# Side-chain swaps in a nanobody directed at NasT

The target was the response regulator NasT from Butyrivibrio, or possibly one domain of it. Its largely helical site combined an acidic stretch early in the chain with a mixed hydrophobic and polar surface near the C-terminus.

Target sequence: MANVVVAFAKDTDSGNFKNILVRRGFNVAAVCNSGAQALTAMENLGNGVIVCGYRLGDMICEELAADLPSYFQMLLIASPSKLEEVDLPENVISLQTPLQTDVLVSTLNMMLEGVSRKRRKSRENNKRERTEKEKETIRKAKELLMERHKMTEPEAHHYLQKCSMDSGTGIVEAAEMIISLNSV

Starting nanobody: QVQLVESGGGLVQAGGSLRLSCAASGFFPFILTAWWYRQAPGKEREWVAAIRWLVGSTWYADSVKGRFTISRDNAKNTVYLQMNSLKPEDTAVYYCNVRVLDLGLERESYWGQGTQVTVSA

Residues are numbered sequentially along each chain, without an antibody numbering scheme. All structures and outcomes were predicted by a structural model and remain unverified by experiment. Each trial applied its swaps to the best design so far, the incumbent.

## Trial 1: Leu101 to Tyr

After the swap of Leu101 to Tyr in CDR3, predicted affinity was lower, and leucine was retained. Leucine had rested against target Tyr159, Lys162 and Cys163. Tyrosine kept the backbone hydrogen bond to Tyr159 but traded that packing for contact with target Glu43, suggesting that the ring fitted the original space poorly.

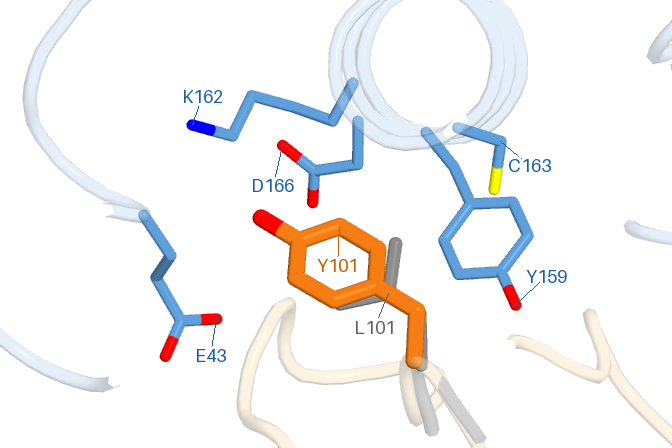
Leu101 (gray) to Tyr (orange), with target Glu43, Tyr159, Lys162 and Cys163 in blue. The close-ups each come from a single predicted structure, whose polar contacts are dashed; some don't hold up in repeat predictions, and the text doesn't count them.

## Trial 2: Phe28 to Leu, Trp53 to Tyr, Leu105 to Arg

The variant with Phe28 to Leu, Trp53 to Tyr and Leu105 to Arg, one swap per CDR, paralleled the incumbent in predicted binding and was not adopted. Tyr53 still met target Met177, and Arg105 lay along target His158, Tyr159 and Lys162, its aliphatic stem perhaps standing in for leucine. Leu28 added a backbone hydrogen bond to target Asn182.

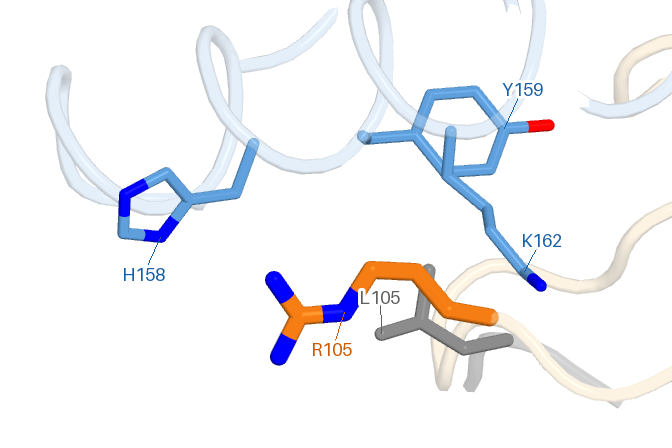
Leu105 to Arg, with target His158, Tyr159 and Lys162.

## Trial 3: Arg52 to Lys

Changing Arg52 to Lys in CDR2 left the modeled hold neither tighter nor looser, so arginine stayed. Arginine had hydrogen-bonded to the backbone of target Ala66 and Leu68. Lysine reached only Leu68, which apparently sufficed.

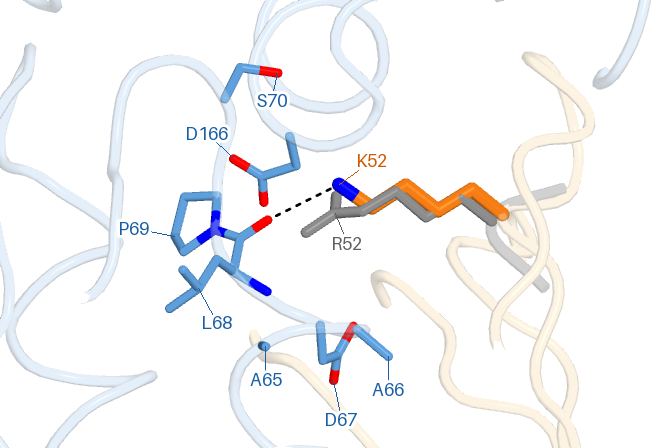
Arg52 to Lys, with target Ala66, Asp67 and Leu68.

## Trial 4: Thr33 to Asn, Leu101 to Gln, Arg107 to Glu

When Thr33 to Asn, Leu101 to Gln and Arg107 to Glu were modeled, the complex was greatly destabilized, and the swaps were dropped. The variant could not be placed reliably. In the incumbent, Thr33 of CDR1 had hydrogen-bonded to target Asp67, and Arg107 of CDR3 had formed a salt bridge with target Glu43. Charge repulsion at Glu107 and a polar group in Leu101's packed position were plausible but unseparated causes.

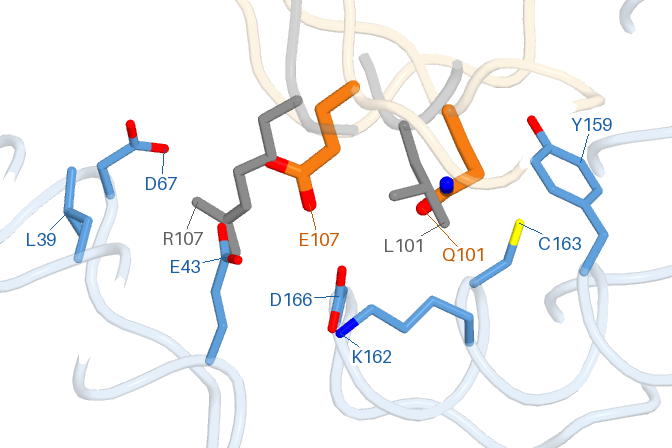
Leu101 to Gln and Arg107 to Glu, laid onto the incumbent's pose, with target Glu43, Tyr159 and Cys163.

## Trial 5: Leu32 to Arg

The Leu32 to Arg variant behaved as a much improved binder in the model and became the incumbent. This CDR1 leucine had leaned on target Asp166 and Ser167, offering the acid no countercharge. Arginine formed salt bridges with both target Asp67 and Asp166 and hydrogen-bonded to the Asp67 backbone. Its long, positive side chain thus linked the two parts of the site, probably explaining the gain.

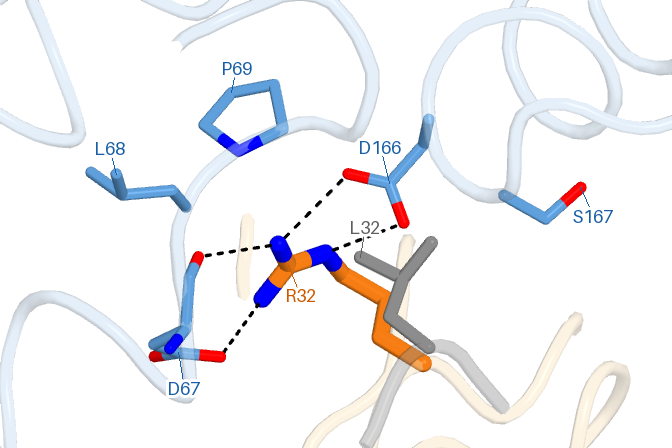
Leu32 to Arg, with target Asp67, Asp166 and Ser167.

## Trial 6: Phe30 to Trp, Leu101 to Gly, Arg107 to Gln

After the swaps Phe30 to Trp, Leu101 to Gly and Arg107 to Gln, predicted affinity was far lower, and the incumbent stood. No dependable arrangement of the complex emerged. Tryptophan may have crowded the CDR1 phenylalanine's niche among target Tyr159, Cys163 and Met177. Equally, glycine removed a packing side chain, and glutamine removed a positive charge near target Glu43.

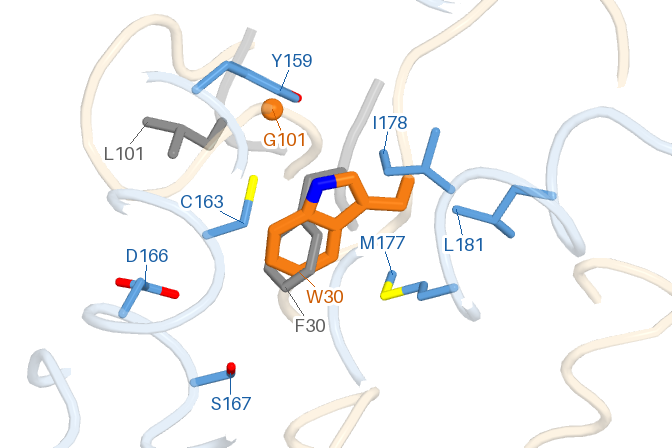
Phe30 to Trp and Leu101 to Gly, laid onto the incumbent's pose, with target Tyr159, Cys163 and Met177.

## Trial 7: Arg32 to Leu, Glu106 to Arg, Glu108 to Leu

The variant combining Arg32 to Leu, Glu106 to Arg and Glu108 to Leu underperformed the incumbent in computed binding and was set aside. Leu32 still touched target Asp166, but both of arginine's salt bridges were gone. Neither new CDR3 residue engaged the target consistently, so the reversal was the likeliest cause, although binder Arg107 picked up a salt bridge to Asp166.

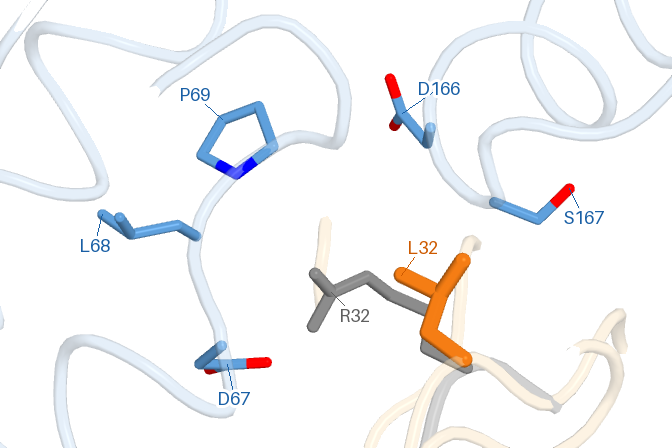
Arg32 to Leu, with target Asp67 and Asp166.

## Trial 8: Leu103 to Pro

Changing Leu103 to Pro in CDR3 left the predicted hold about the same, and leucine remained. Proline preserved packing with target His149 and Met151 while giving up target Tyr159, a contact that seemed dispensable at this position.

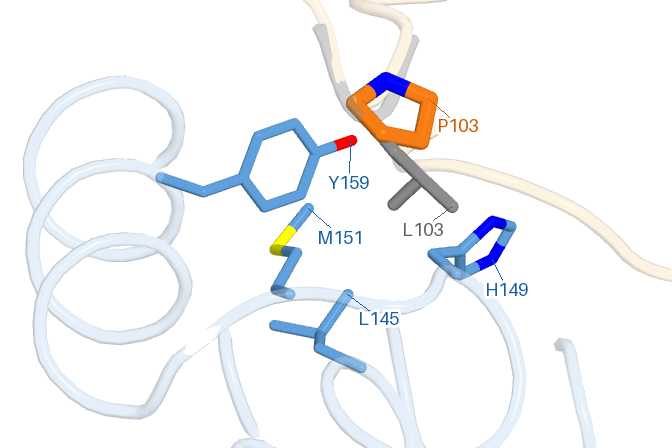
Leu103 to Pro, with target His149, Met151 and Tyr159.

## Trial 9: Phe30 to Leu, Glu106 to Asn, Arg107 to Asn

When Phe30 to Leu, Glu106 to Asn and Arg107 to Asn were modeled, the complex was destabilized, and none was kept. Of phenylalanine's broad contact surface, Leu30 retained only target Cys163. Asn107 lost arginine's packing against target Leu39 and its hydrogen bond to target Thr40, while Asn106 made no lasting contact. Either shortened contact residue could have been responsible.

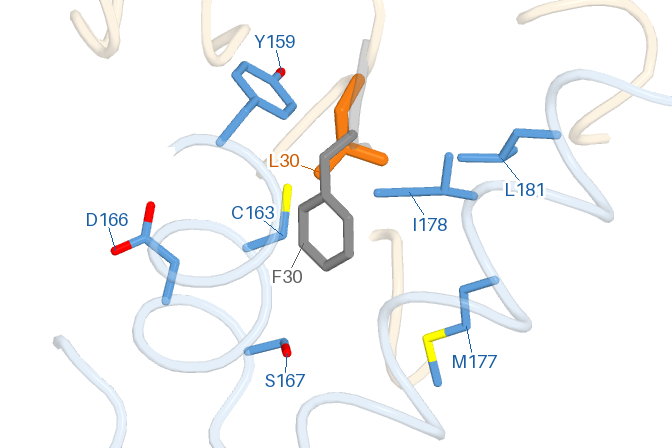
Phe30 to Leu, with target Tyr159, Cys163, Ser167 and Met177.

## Trial 10: Leu103 to Thr

The Leu103 to Thr variant was predicted to be roughly equivalent to the incumbent, which stayed. Like proline, threonine met target His149 and Met151 without packing against Tyr159. The position apparently tolerated a smaller, partly polar residue.

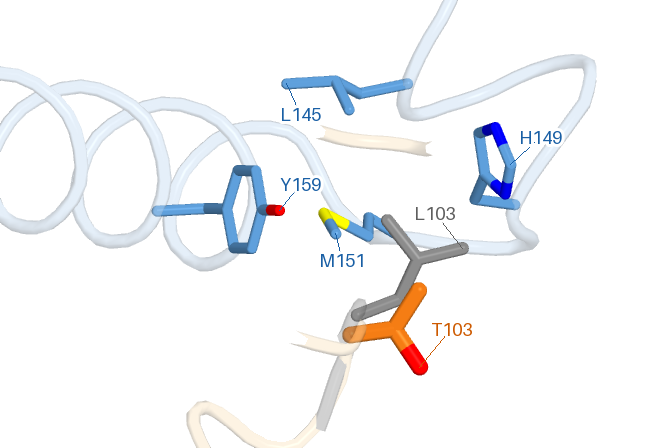
Leu103 to Thr, with target His149, Met151 and Tyr159.

## Trial 11: Phe30 to Leu

After the swap of Phe30 to Leu alone, computed affinity was lower, so phenylalanine was kept. Leucine touched target Tyr159 but lost the backbone hydrogen bond to it, along with packing against target Cys163, Ser167, Ala174, Met177 and Ile178. The neighboring binder Ile31 also left target Met177 and Leu181. The aromatic ring seemed to fill this hollow and steady the loop as leucine could not.

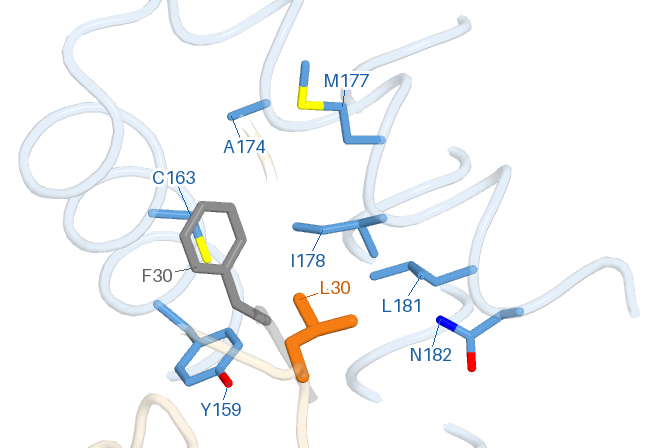
Phe30 to Leu, with target Tyr159, Ala174, Met177 and Ile178.

## Trial 12: Pro29 to Phe, Val55 to Arg, Glu106 to Arg

Changing Pro29 to Phe, Val55 to Arg and Glu106 to Arg tightened the predicted hold, and all three were carried forward. In CDR2, valine had only grazed the target, whereas Arg55 hydrogen-bonded to the backbone of target Ser167 and Gly168 and lay against Thr169. Arginine's reach and hydrogen-bond donors suit such exposed backbone. Phe29 in CDR1 remained marginal and Arg106 had no stable partner, making Arg55 the likeliest contributor, though it was not tested alone.

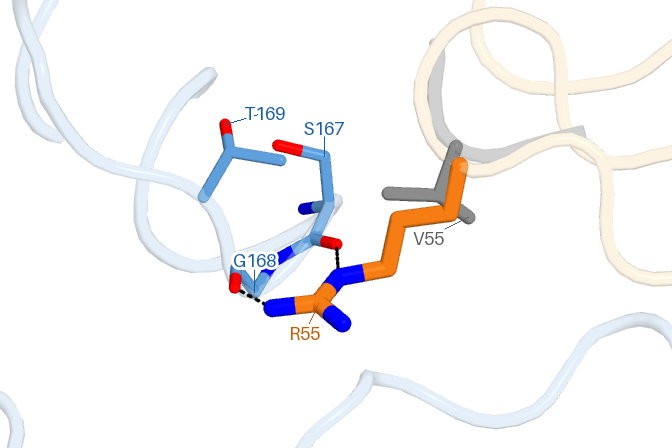
Val55 to Arg, with target Ser167, Gly168 and Thr169.

## Trial 13: Ile31 to Leu, Asp102 to Leu, Leu105 to Gly

When Ile31 to Leu, Asp102 to Leu and Leu105 to Gly were modeled, the stability of the complex was essentially unaffected, and the incumbent remained. Leu31 matched isoleucine's packing with target Met177 and Leu181, and binder residue 102 still only brushed target Tyr159. Gly105 surrendered packing with target Tyr159 and Lys162, while binder Phe29 settled against target His149 and Tyr159, possibly in compensation.

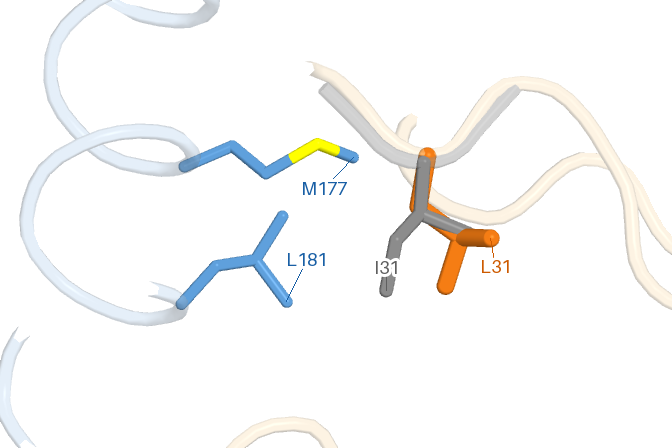
Ile31 to Leu, with target Met177 and Leu181.

## Trial 14: Ile31 to Met, Leu54 to Asn, Arg99 to Tyr

The variant with Ile31 to Met, Leu54 to Asn and Arg99 to Tyr behaved as a severely compromised binder in the model and was discarded. Its position on the target was uncertain. Tyrosine could not have replaced the salt bridge from Arg99 in CDR3 to target Asp67, and asparagine probably suited the CDR2 leucine's seat on target Thr169, Glu173 and Met177 poorly. The share of each swap, including Met31, was unresolved.

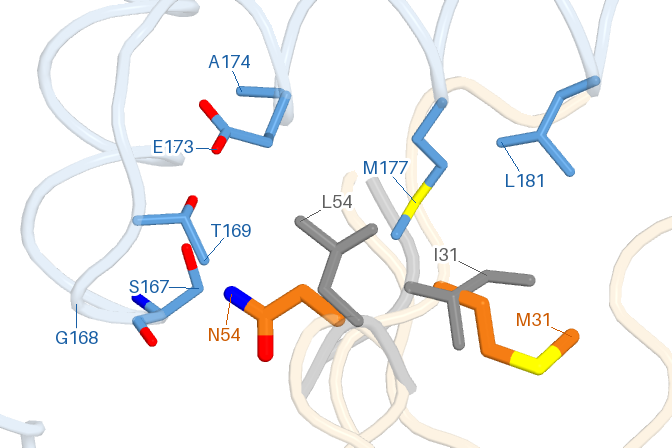
Leu54 to Asn and Ile31 to Met, laid onto the incumbent's pose, with target Thr169, Glu173, Met177 and Leu181.

## Trial 15: Asp102 to Leu, Leu103 to Pro, Leu105 to Gly

After the CDR3 swaps Asp102 to Leu, Leu103 to Pro and Leu105 to Gly, predicted affinity was higher, giving a new incumbent. Their own contacts did not explain this: Pro103 kept only target Met151, and Leu102 and Gly105 merely skimmed the surface. However, binder Phe29 now nestled against target Leu145, His149 and Tyr159, perhaps because the reshaped loop made room. None of these swaps had brought a gain in earlier trials, so the benefit may have depended on their combination or on Phe29.

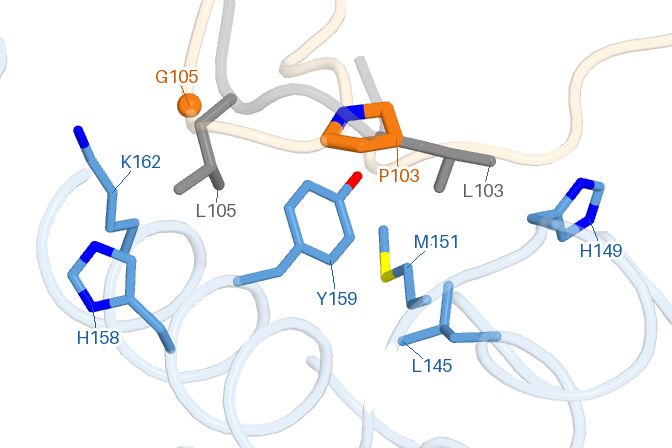
Leu103 to Pro and Leu105 to Gly, with target His149, Met151, Tyr159 and Lys162.

## Trial 16: Leu54 to Asn, Arg55 to Thr, Pro103 to Lys

The variant with Leu54 to Asn, Arg55 to Thr and Pro103 to Lys fell far short of the incumbent in predicted binding and was rejected. Asn54 lost packing with target Thr169 and Met177, Thr55 lost the hydrogen bond to the backbone of target Ser167, and Lys103 scarcely reached target Met151. Binder Trp53 also left Met177, suggesting that this part of CDR2 had loosened, though no single swap could be blamed.

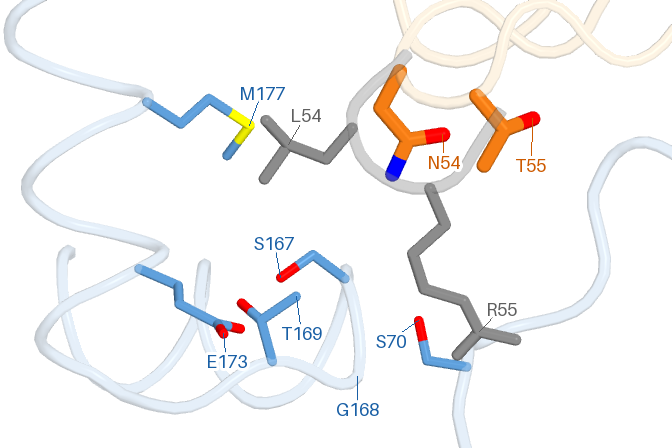
Leu54 to Asn and Arg55 to Thr, with target Ser167, Thr169 and Met177.

## The resulting design and the target's preferences

The best design came from trial 15 and was predicted to bind far better than the start. It carried Pro29 to Phe, Leu32 to Arg, Val55 to Arg, Asp102 to Leu, Leu103 to Pro, Leu105 to Gly and Glu106 to Arg.

Final nanobody: QVQLVESGGGLVQAGGSLRLSCAASGFFFFIRTAWWYRQAPGKEREWVAAIRWLRGSTWYADSVKGRFTISRDNAKNTVYLQMNSLKPEDTAVYYCNVRVLLPGGRRESYWGQGTQVTVSA

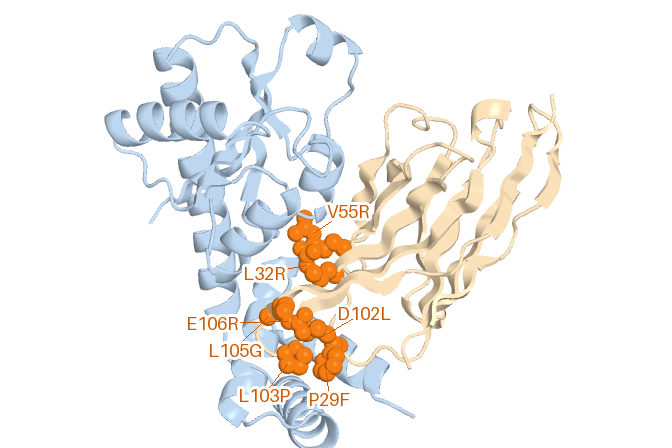
The final complex, with the target pale blue, the binder pale orange and side chains that differ from the start as orange spheres.

The predictions favored positive side chains facing the target's acids, most clearly Arg32 between target Asp67 and Asp166, accompanied by Arg99 at target Asp67 and Arg107 at target Glu43. On the C-terminal surface they favored phenylalanine at binder position 30 and leucine at 101. Grouped swaps gave less direct support for hydrophobic Leu54, backbone-binding Arg55, and Phe29 alongside the reshaped CDR3. Binder Trp35, Tyr37, Trp47 and Trp59 also lined the interface but were never varied.

Binder position 52 accepted lysine, and 103 accepted proline or threonine. The predictions disfavored leucine at 30 or 32, tyrosine at 101, and combinations that made Leu54 or Leu101 polar or removed the interface arginines at 55, 99 or 107.